# Minibinder variants against a DUF6933 domain-containing protein

The target is a DUF6933 domain-containing protein from Gammaproteobacteria.

Target sequence: MVVLRGTHKLLKVLHTTASPSDFSDTALGDWYINRIVVDRQPLLLCVVANSLLAMITPARDVKNLPQHFPELVQNRLQRLGADQTTVDAEVAAMQAVMVGKTQDRSVVGTMVDFAKVIPYYLPIGGWEMEDLEIAEDKLAETPCRCGRAQATIWPGRDSLRLLQTRWQPVGDVH

Starting binder: EEEEEEEERIKERLARIAEYIARRMDDYFEEHGDEDEEARRFFEDAIERFLRSDNIPEMRIALAILILFYLSFIR

Computed backbone of the complex, before any changes:
């Protein structure tokens, strides 16, 4: 099970509602979703709670987002270079997709920061889907401070570490 | 000609933002010592990438990395 967390406006478009006590049973945790607009095009910015890994996708067909979300995560983790066994396990754990309200303010703060810089990663005058993937990769490579914990998170490498720790502890060597 | 003046104006603006960020991040790392040496090296590398950029698209990408670093570490 995975919980998508968003604003009241986003929740109204989605028909499935999580209980307040529901939580993701995945290595990466809850995914926070926000709508942003760049060059008059609506996008969804998705940031995962445990590693701050980001996905950016066109805000088309939002009502079907829960149905397509496991495939989005699969594609992102494959592009990140995650071991396929860990990708398959993470996606399998997302067999039920629920929607809930935002809970972690530090993740929301990171999403605001990401939204401010994404337009800089995109070409002036027009951009394609491949440009969104480049922006995702730049966000994943950039270290972030995590709230009051004062811990530095490296979204790309920490995502790989969390996947390995949760799904493939055997063979974890030097 | 008018296009060249506009480009130079944009580059100067980007450079002033990068300079501001560099000073604020240097103060941050001085105050916090070597608590996060790898992040400090990443930041130093990001500054070098900005300085080596020679066109506005590349400068914007390099600057975005600096801005995100600043927002995350200082703000």
């Amino acid at each position: 099970m995975v919980v998508l967390r968003g604003t009241h406006k986003l929740l109204k478009v989605l028909h499935t509602t999580a209980s307040p006590s529901d939580f993701s049973d995945t290595a990466l945790g809850d995914w926070y979703i926000n709508r942003i607009v760049v060059d008059r095009q609506p996008l969804l910015l998705c940031v995962v709670a445990n590693s701050l890994l980001a996905m950016i996708t066109p805000a088309r067909d939002v009502k079907n987002l829960p149905q397509h979300f496991p495939e989005l995560v699969q594609n992102r983790l494959q592009r990140l270079g995650a071991d396929q066994t860990t990708v398959d396990a993470e996606v399998a754990a997302m067999q039920a997709v629920m929607v809930g309200k935002t809970q972690d303010r530090s993740v929301v703060g990171t999403m605001v920061d990401f939204a401010k810089v994404i337009p800089y990663y995109l070409p002036i005058g027009g951009w394609e889907m491949e440009d969104l993937e480049i922006a995702e990769d730049k966000l994943a490579e950039t270290p972030c401070r995590c709230g009051r914990a004062q811990a530095t998170i490296w979204p790309g490498r920490d995502s790989l570490r969390l996947l390995q720790t949760r799904w493939q502890p055997v063979g974890d060597v030097h | 000609e008018e296009e060249e003046e506009e480009e130079e104006r944009i580059k100067e603006r980007l450079a002033r933002i990068a300079e501001y960020i560099a000073r604020r991040m240097d103060d941050y790392f001085e105050e916090h010592g070597d608590e996060d040496e790898e992040a400090r090296r990443f930041f130093e590398d990001a500054i070098e990438r900005f300085l080596r950029s020679d066109n506005i698209p590349e400068m914007r990408i390099a600057l975005a990395i600096l801005i995100l670093f600043y927002l995350s570490f200082i703000r």

Every structure and binding outcome here comes from computation, not measurement.

## 1. I61M

Scoring I61M suggests essentially unchanged binding to the target. In the binder's third helix, isoleucine and methionine both rest against target Y121, so either hydrophobic side chain seems adequate beside this ring. The starting design remains the reference.

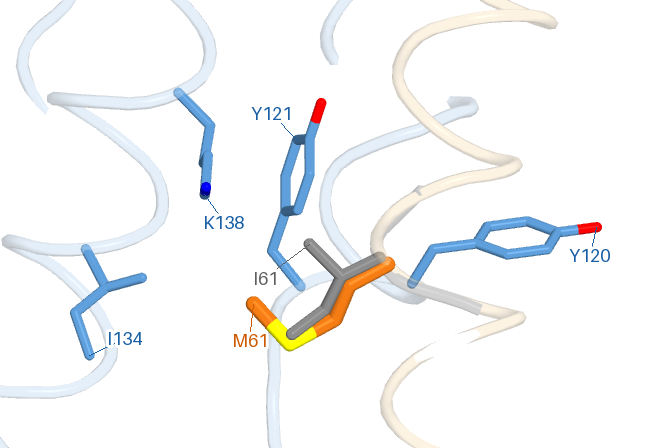
I61M near target Y120, Y121, I134 and K138, with the old side chain gray, the new one orange and target residues blue. The close-ups each come from a single predicted structure, whose polar contacts are dashed; a bond that most other predictions lack is treated as absent in the text.

## 2. A64S

When A64S is applied, binding is predicted to weaken. Alanine, in helix 3, lies against target Y120 and Y121, while serine keeps only Y121. Binder I67 also loses target V117 and Y120. A hydroxyl with no hydrogen-bond partner may sit poorly among these rings. A64 stays.

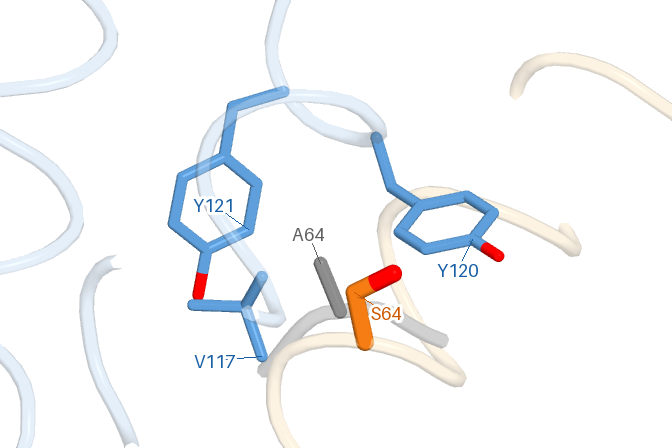
A64S beside target V117, Y120 and Y121.

## 3. S72K

Carrying S72K, the binder forms a stronger predicted interaction than the reference does. Serine, late in helix 3, touches target C144 and hydrogen-bonds to the R145 backbone. Lysine gives up that bond but keeps C144, adding a hydrogen bond to target T110 and a salt bridge to D113. Its reach and positive charge probably account for the gain. Elsewhere, binder H32, A39 and F43 pick up target R148, P143 and T142, respectively. This variant becomes the reference.

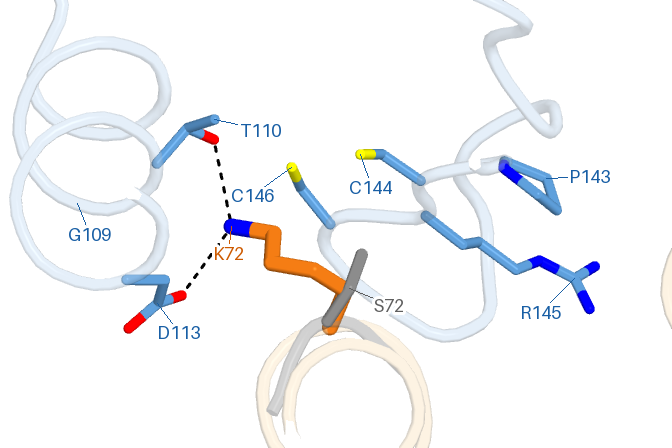
S72K among target G109, T110, D113 and P143 to C146.

## 4. D36E and R75L

Scoring D36E with R75L suggests much poorer binding. In the loop before helix 2, glutamate keeps the aspartate's hydrogen bond to target T152 and adds a salt bridge to R145. At the C terminus, leucine removes a positive charge near target K116 but makes no lasting contact.

These changes look harmless and do not explain the drop, although binder H32, A39 and F42 each lose a contact. Neither mutation is kept.

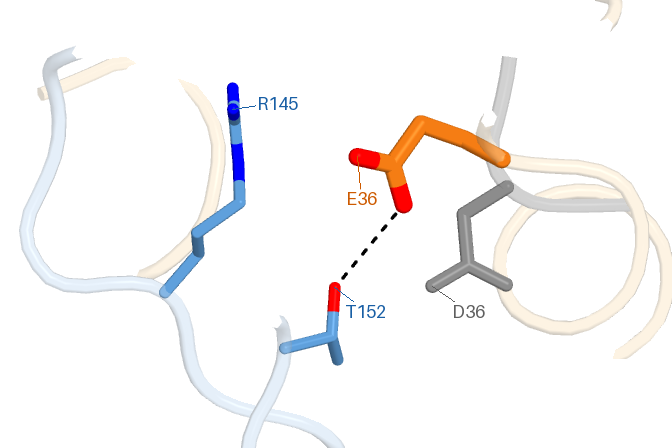
D36E with target R145 and T152.

## 5. L63M and F73Y

When L63M and F73Y are applied in helix 3, predicted binding holds about level. Methionine settles against target Y120, which leucine only grazes. Tyrosine retains the phenylalanine's contacts with target C144 and R145, loses P143 and hydrogen-bonds to T152. Binder H32 and F43 lose contacts, so gains and losses may cancel. The reference is unchanged.

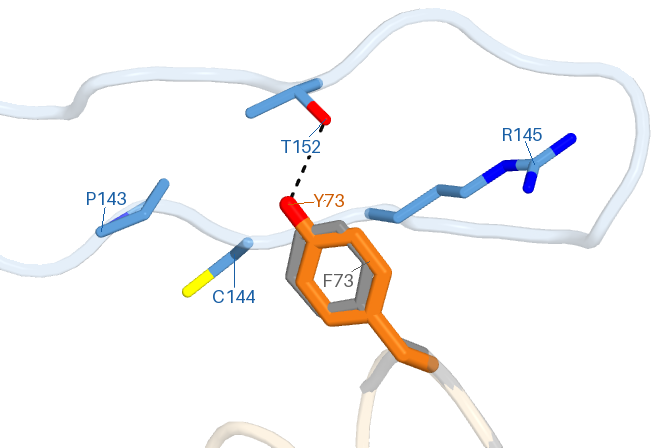
F73Y next to target P143, C144, R145 and T152.

## 6. Y28R and F43L

Carrying Y28R and F43L, the binder is expected to interact far more weakly than the reference. Y28, in helix 1, hydrogen-bonds to target R145, and F43, in helix 2, covers target T142 and P143. Neither replacement holds a contact. Arginine may be repelled by R145, and leucine may be too small to reach the target loop, but their effects cannot be separated. Both are dropped.

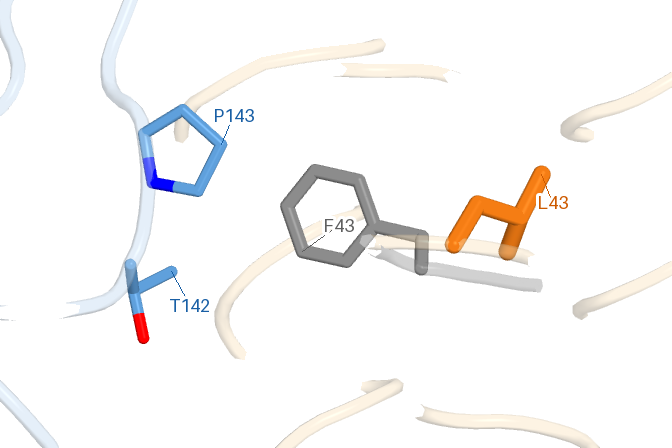
F43L opposite target T142 and P143.

## 7. L63F

Scoring L63F suggests little change in binding. The larger ring leans on target Y120, where leucine makes only glancing contact, but binder I67 loses that same tyrosine. One helix 3 contact seems simply to replace another. L63 stays.

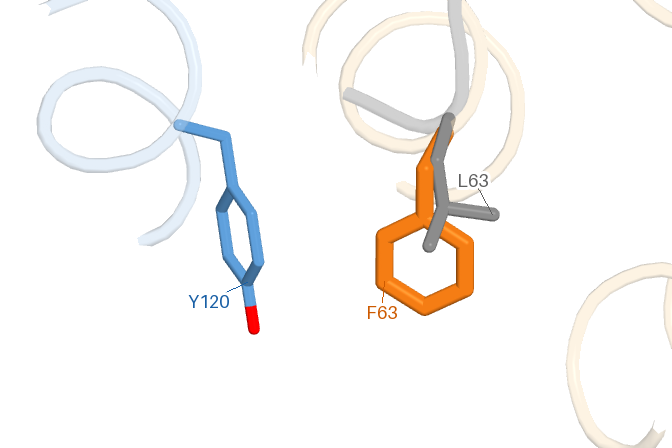
L63F alongside target Y120.

## 8. R49M and R60Y

When R49M and R60Y are applied, predicted binding weakens sharply, and the binder cannot be placed reliably on the target. R49, in helix 2, sits near the like-charged target K138. R60, in helix 3, hydrogen-bonds to the backbone of target P119 and lies along Y120 and I124. Losing this anchor is a plausible cause, though R49M may contribute. Both arginines stay.

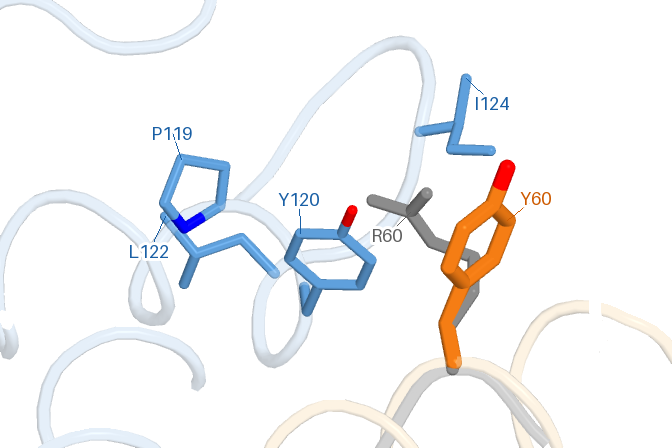
R60Y, with the variant laid onto the earlier design's pose, near target P119, Y120, L122 and I124.

## 9. F42L and F73G

Carrying F42L and F73G, the binder has a far weaker modelled interaction than the reference, with no trustworthy binding arrangement. In the reference, F42 in helix 2 spans target E141, T142, P143 and W154, while F73 covers P143, C144 and R145. Removing both rings probably strips much of the nonpolar cover from this loop, and glycine may also fray helix 3. The pair is discarded.

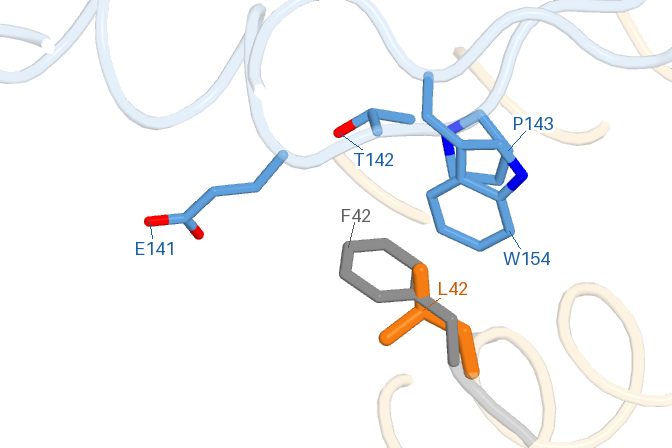
F42L with target E141, T142, P143 and W154.

## 10. I67D

Scoring I67D suggests much poorer binding. Isoleucine, midway along helix 3, fits against target V117 and Y120, whereas aspartate merely brushes V117. The likely cost is lost hydrophobic packing plus a charge held against a nonpolar surface. A new salt bridge from binder D36 to target R145 does not compensate. I67 stays.

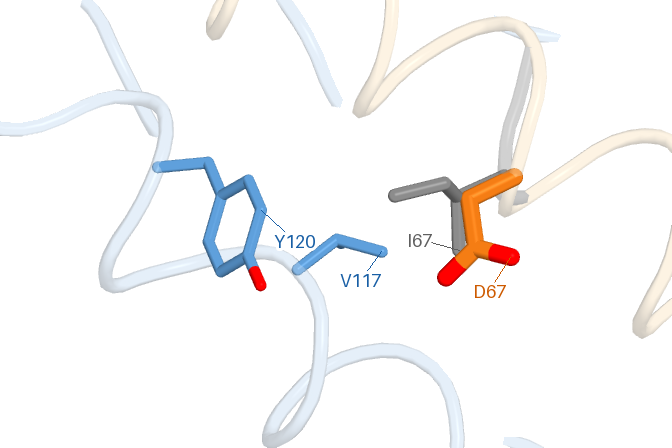
I67D facing target V117 and Y120.

## 11. I61A and A64W

When I61A and A64W are applied, the modelled interaction weakens greatly. Alanine at 61 only skims target Y121, which isoleucine contacts fully. Tryptophan at 64 meets target V117 and Y120 but also gives up Y121. Binder A39, F42 and F43 lose contacts too, so the bulky ring may shift the binder, or the shortened residue 61 may leave it unsupported. Neither is carried forward.

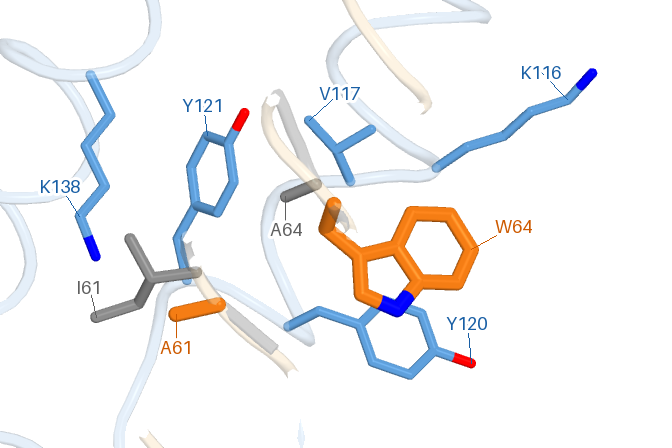
I61A and A64W among target K116, V117, Y120, Y121 and K138.

## 12. A64G and I65T

Carrying A64G and I65T, the binder is predicted to engage the target more strongly than the reference does. Glycine only lightly touches the target tyrosines that alanine rests against. Threonine replaces isoleucine's packing against target Y121 with hydrogen bonds, including one from the binder backbone. Binder R49 also no longer sits close to target K138.

Glycine may let helix 3 approach closely enough for these bonds, which would fit the poorer predictions with serine or tryptophan at 64. Neither mutation is tested alone, so the credit belongs to the pair. This variant becomes the reference.

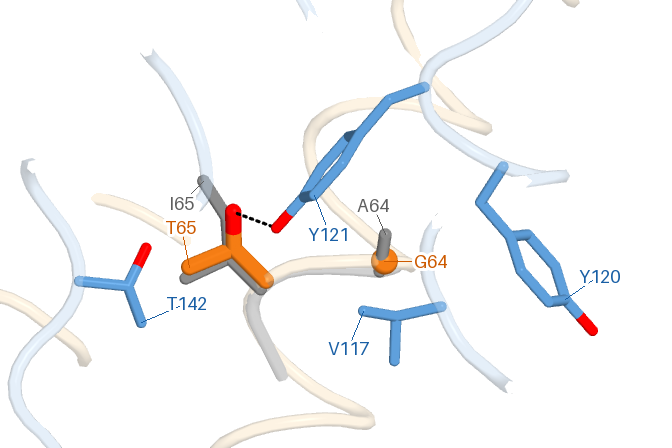
A64G and I65T near target V117, Y120, Y121 and T142.

## 13. P57R

Scoring P57R suggests about the same binding. Proline, early in helix 3, has no persistent target contact. Arginine hydrogen-bonds to the backbone of target Y121 and lies along L122 and P123. Possibly offsetting this, binder E31 loses its salt bridge to target R148, and binder R49 again approaches target K138. P57 stays.

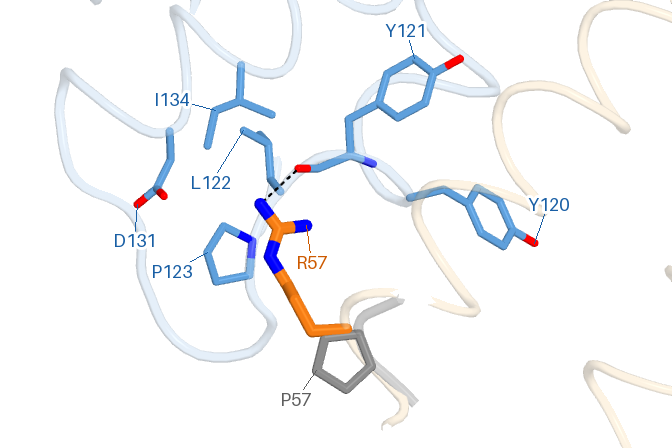
P57R beside target Y120 to P123, D131 and I134.

## 14. I61M and F69I

When I61M and F69I are applied, predicted binding persists largely unchanged. Methionine keeps the contacts with target Y121 and K138, reaches I134 and forms a backbone-to-backbone hydrogen bond with Y120. Also in helix 3, isoleucine at 69 grazes target T142, where phenylalanine has no consistent contact. Binder E31 and F43 lose contacts, perhaps cancelling the additions. The reference stands.

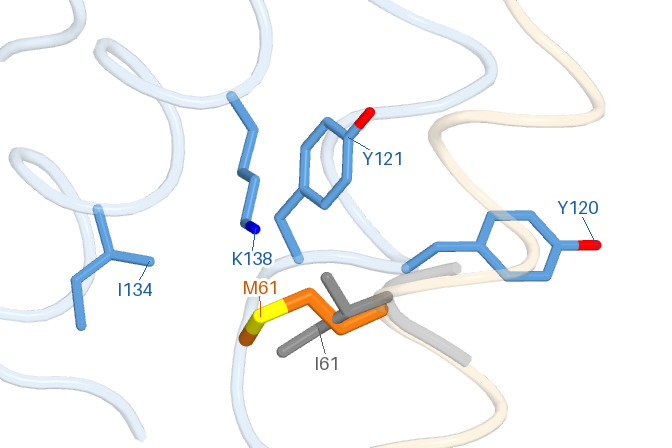
I61M among target Y120, Y121, I134 and K138.

## 15. F69I

Carrying F69I alone, the binder forms a predicted interaction that roughly matches the reference's. Isoleucine again just reaches target T142, suggesting that position 69 is peripheral. Binder E31 and H32 lose target R148, and F43 loses T142, at no clear cost. F69 stays.

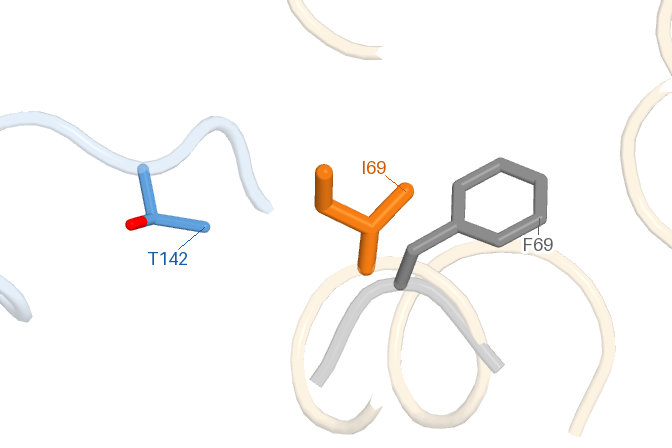
F69I near target T142.

## The resulting design

The best design is variant 12, carrying S72K, A64G and I65T. It is predicted to bind far better than the starting design, with a confidently modelled interface.

Final binder: EEEEEEEERIKERLARIAEYIARRMDDYFEEHGDEDEEARRFFEDAIERFLRSDNIPEMRIALGTLILFYLKFIR

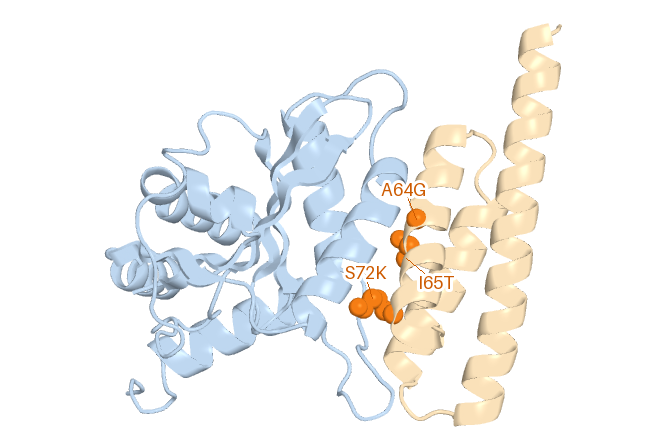
The whole final complex, with the target pale blue, the binder pale orange and side chains that differ from the start as orange spheres.

## What the target wants from a binder

Along the target's helical face from D113 to Y121, the predictions favor hydrophobic side chains at binder positions 61 and 67, with isoleucine or methionine serving at 61. They also favor glycine at 64 paired with threonine at 65, which hydrogen-bonds to target Y121. Binder L68 and L71 cover this face too, but are never varied.

Polar anchors flank this patch. The clearest single gain is a long, positive lysine at 72 that reaches target D113 and T110. At the other end, binder R60 bonds to the target P119 backbone and appears worth keeping.

Around target E141 to R145, the predictions favor keeping aromatic residues at binder 28, 42, 43 and 73, though this evidence comes only from paired mutations. Binder E31, E35 and E38 add salt bridges to target R148, R145 and R157, respectively.

The predictions argue against aspartate at 67, serine at 64, tryptophan at 64 combined with alanine at 61, and D36E combined with R75L. Extra contacts from positions 57, 63 and 69 bring no clear predicted benefit.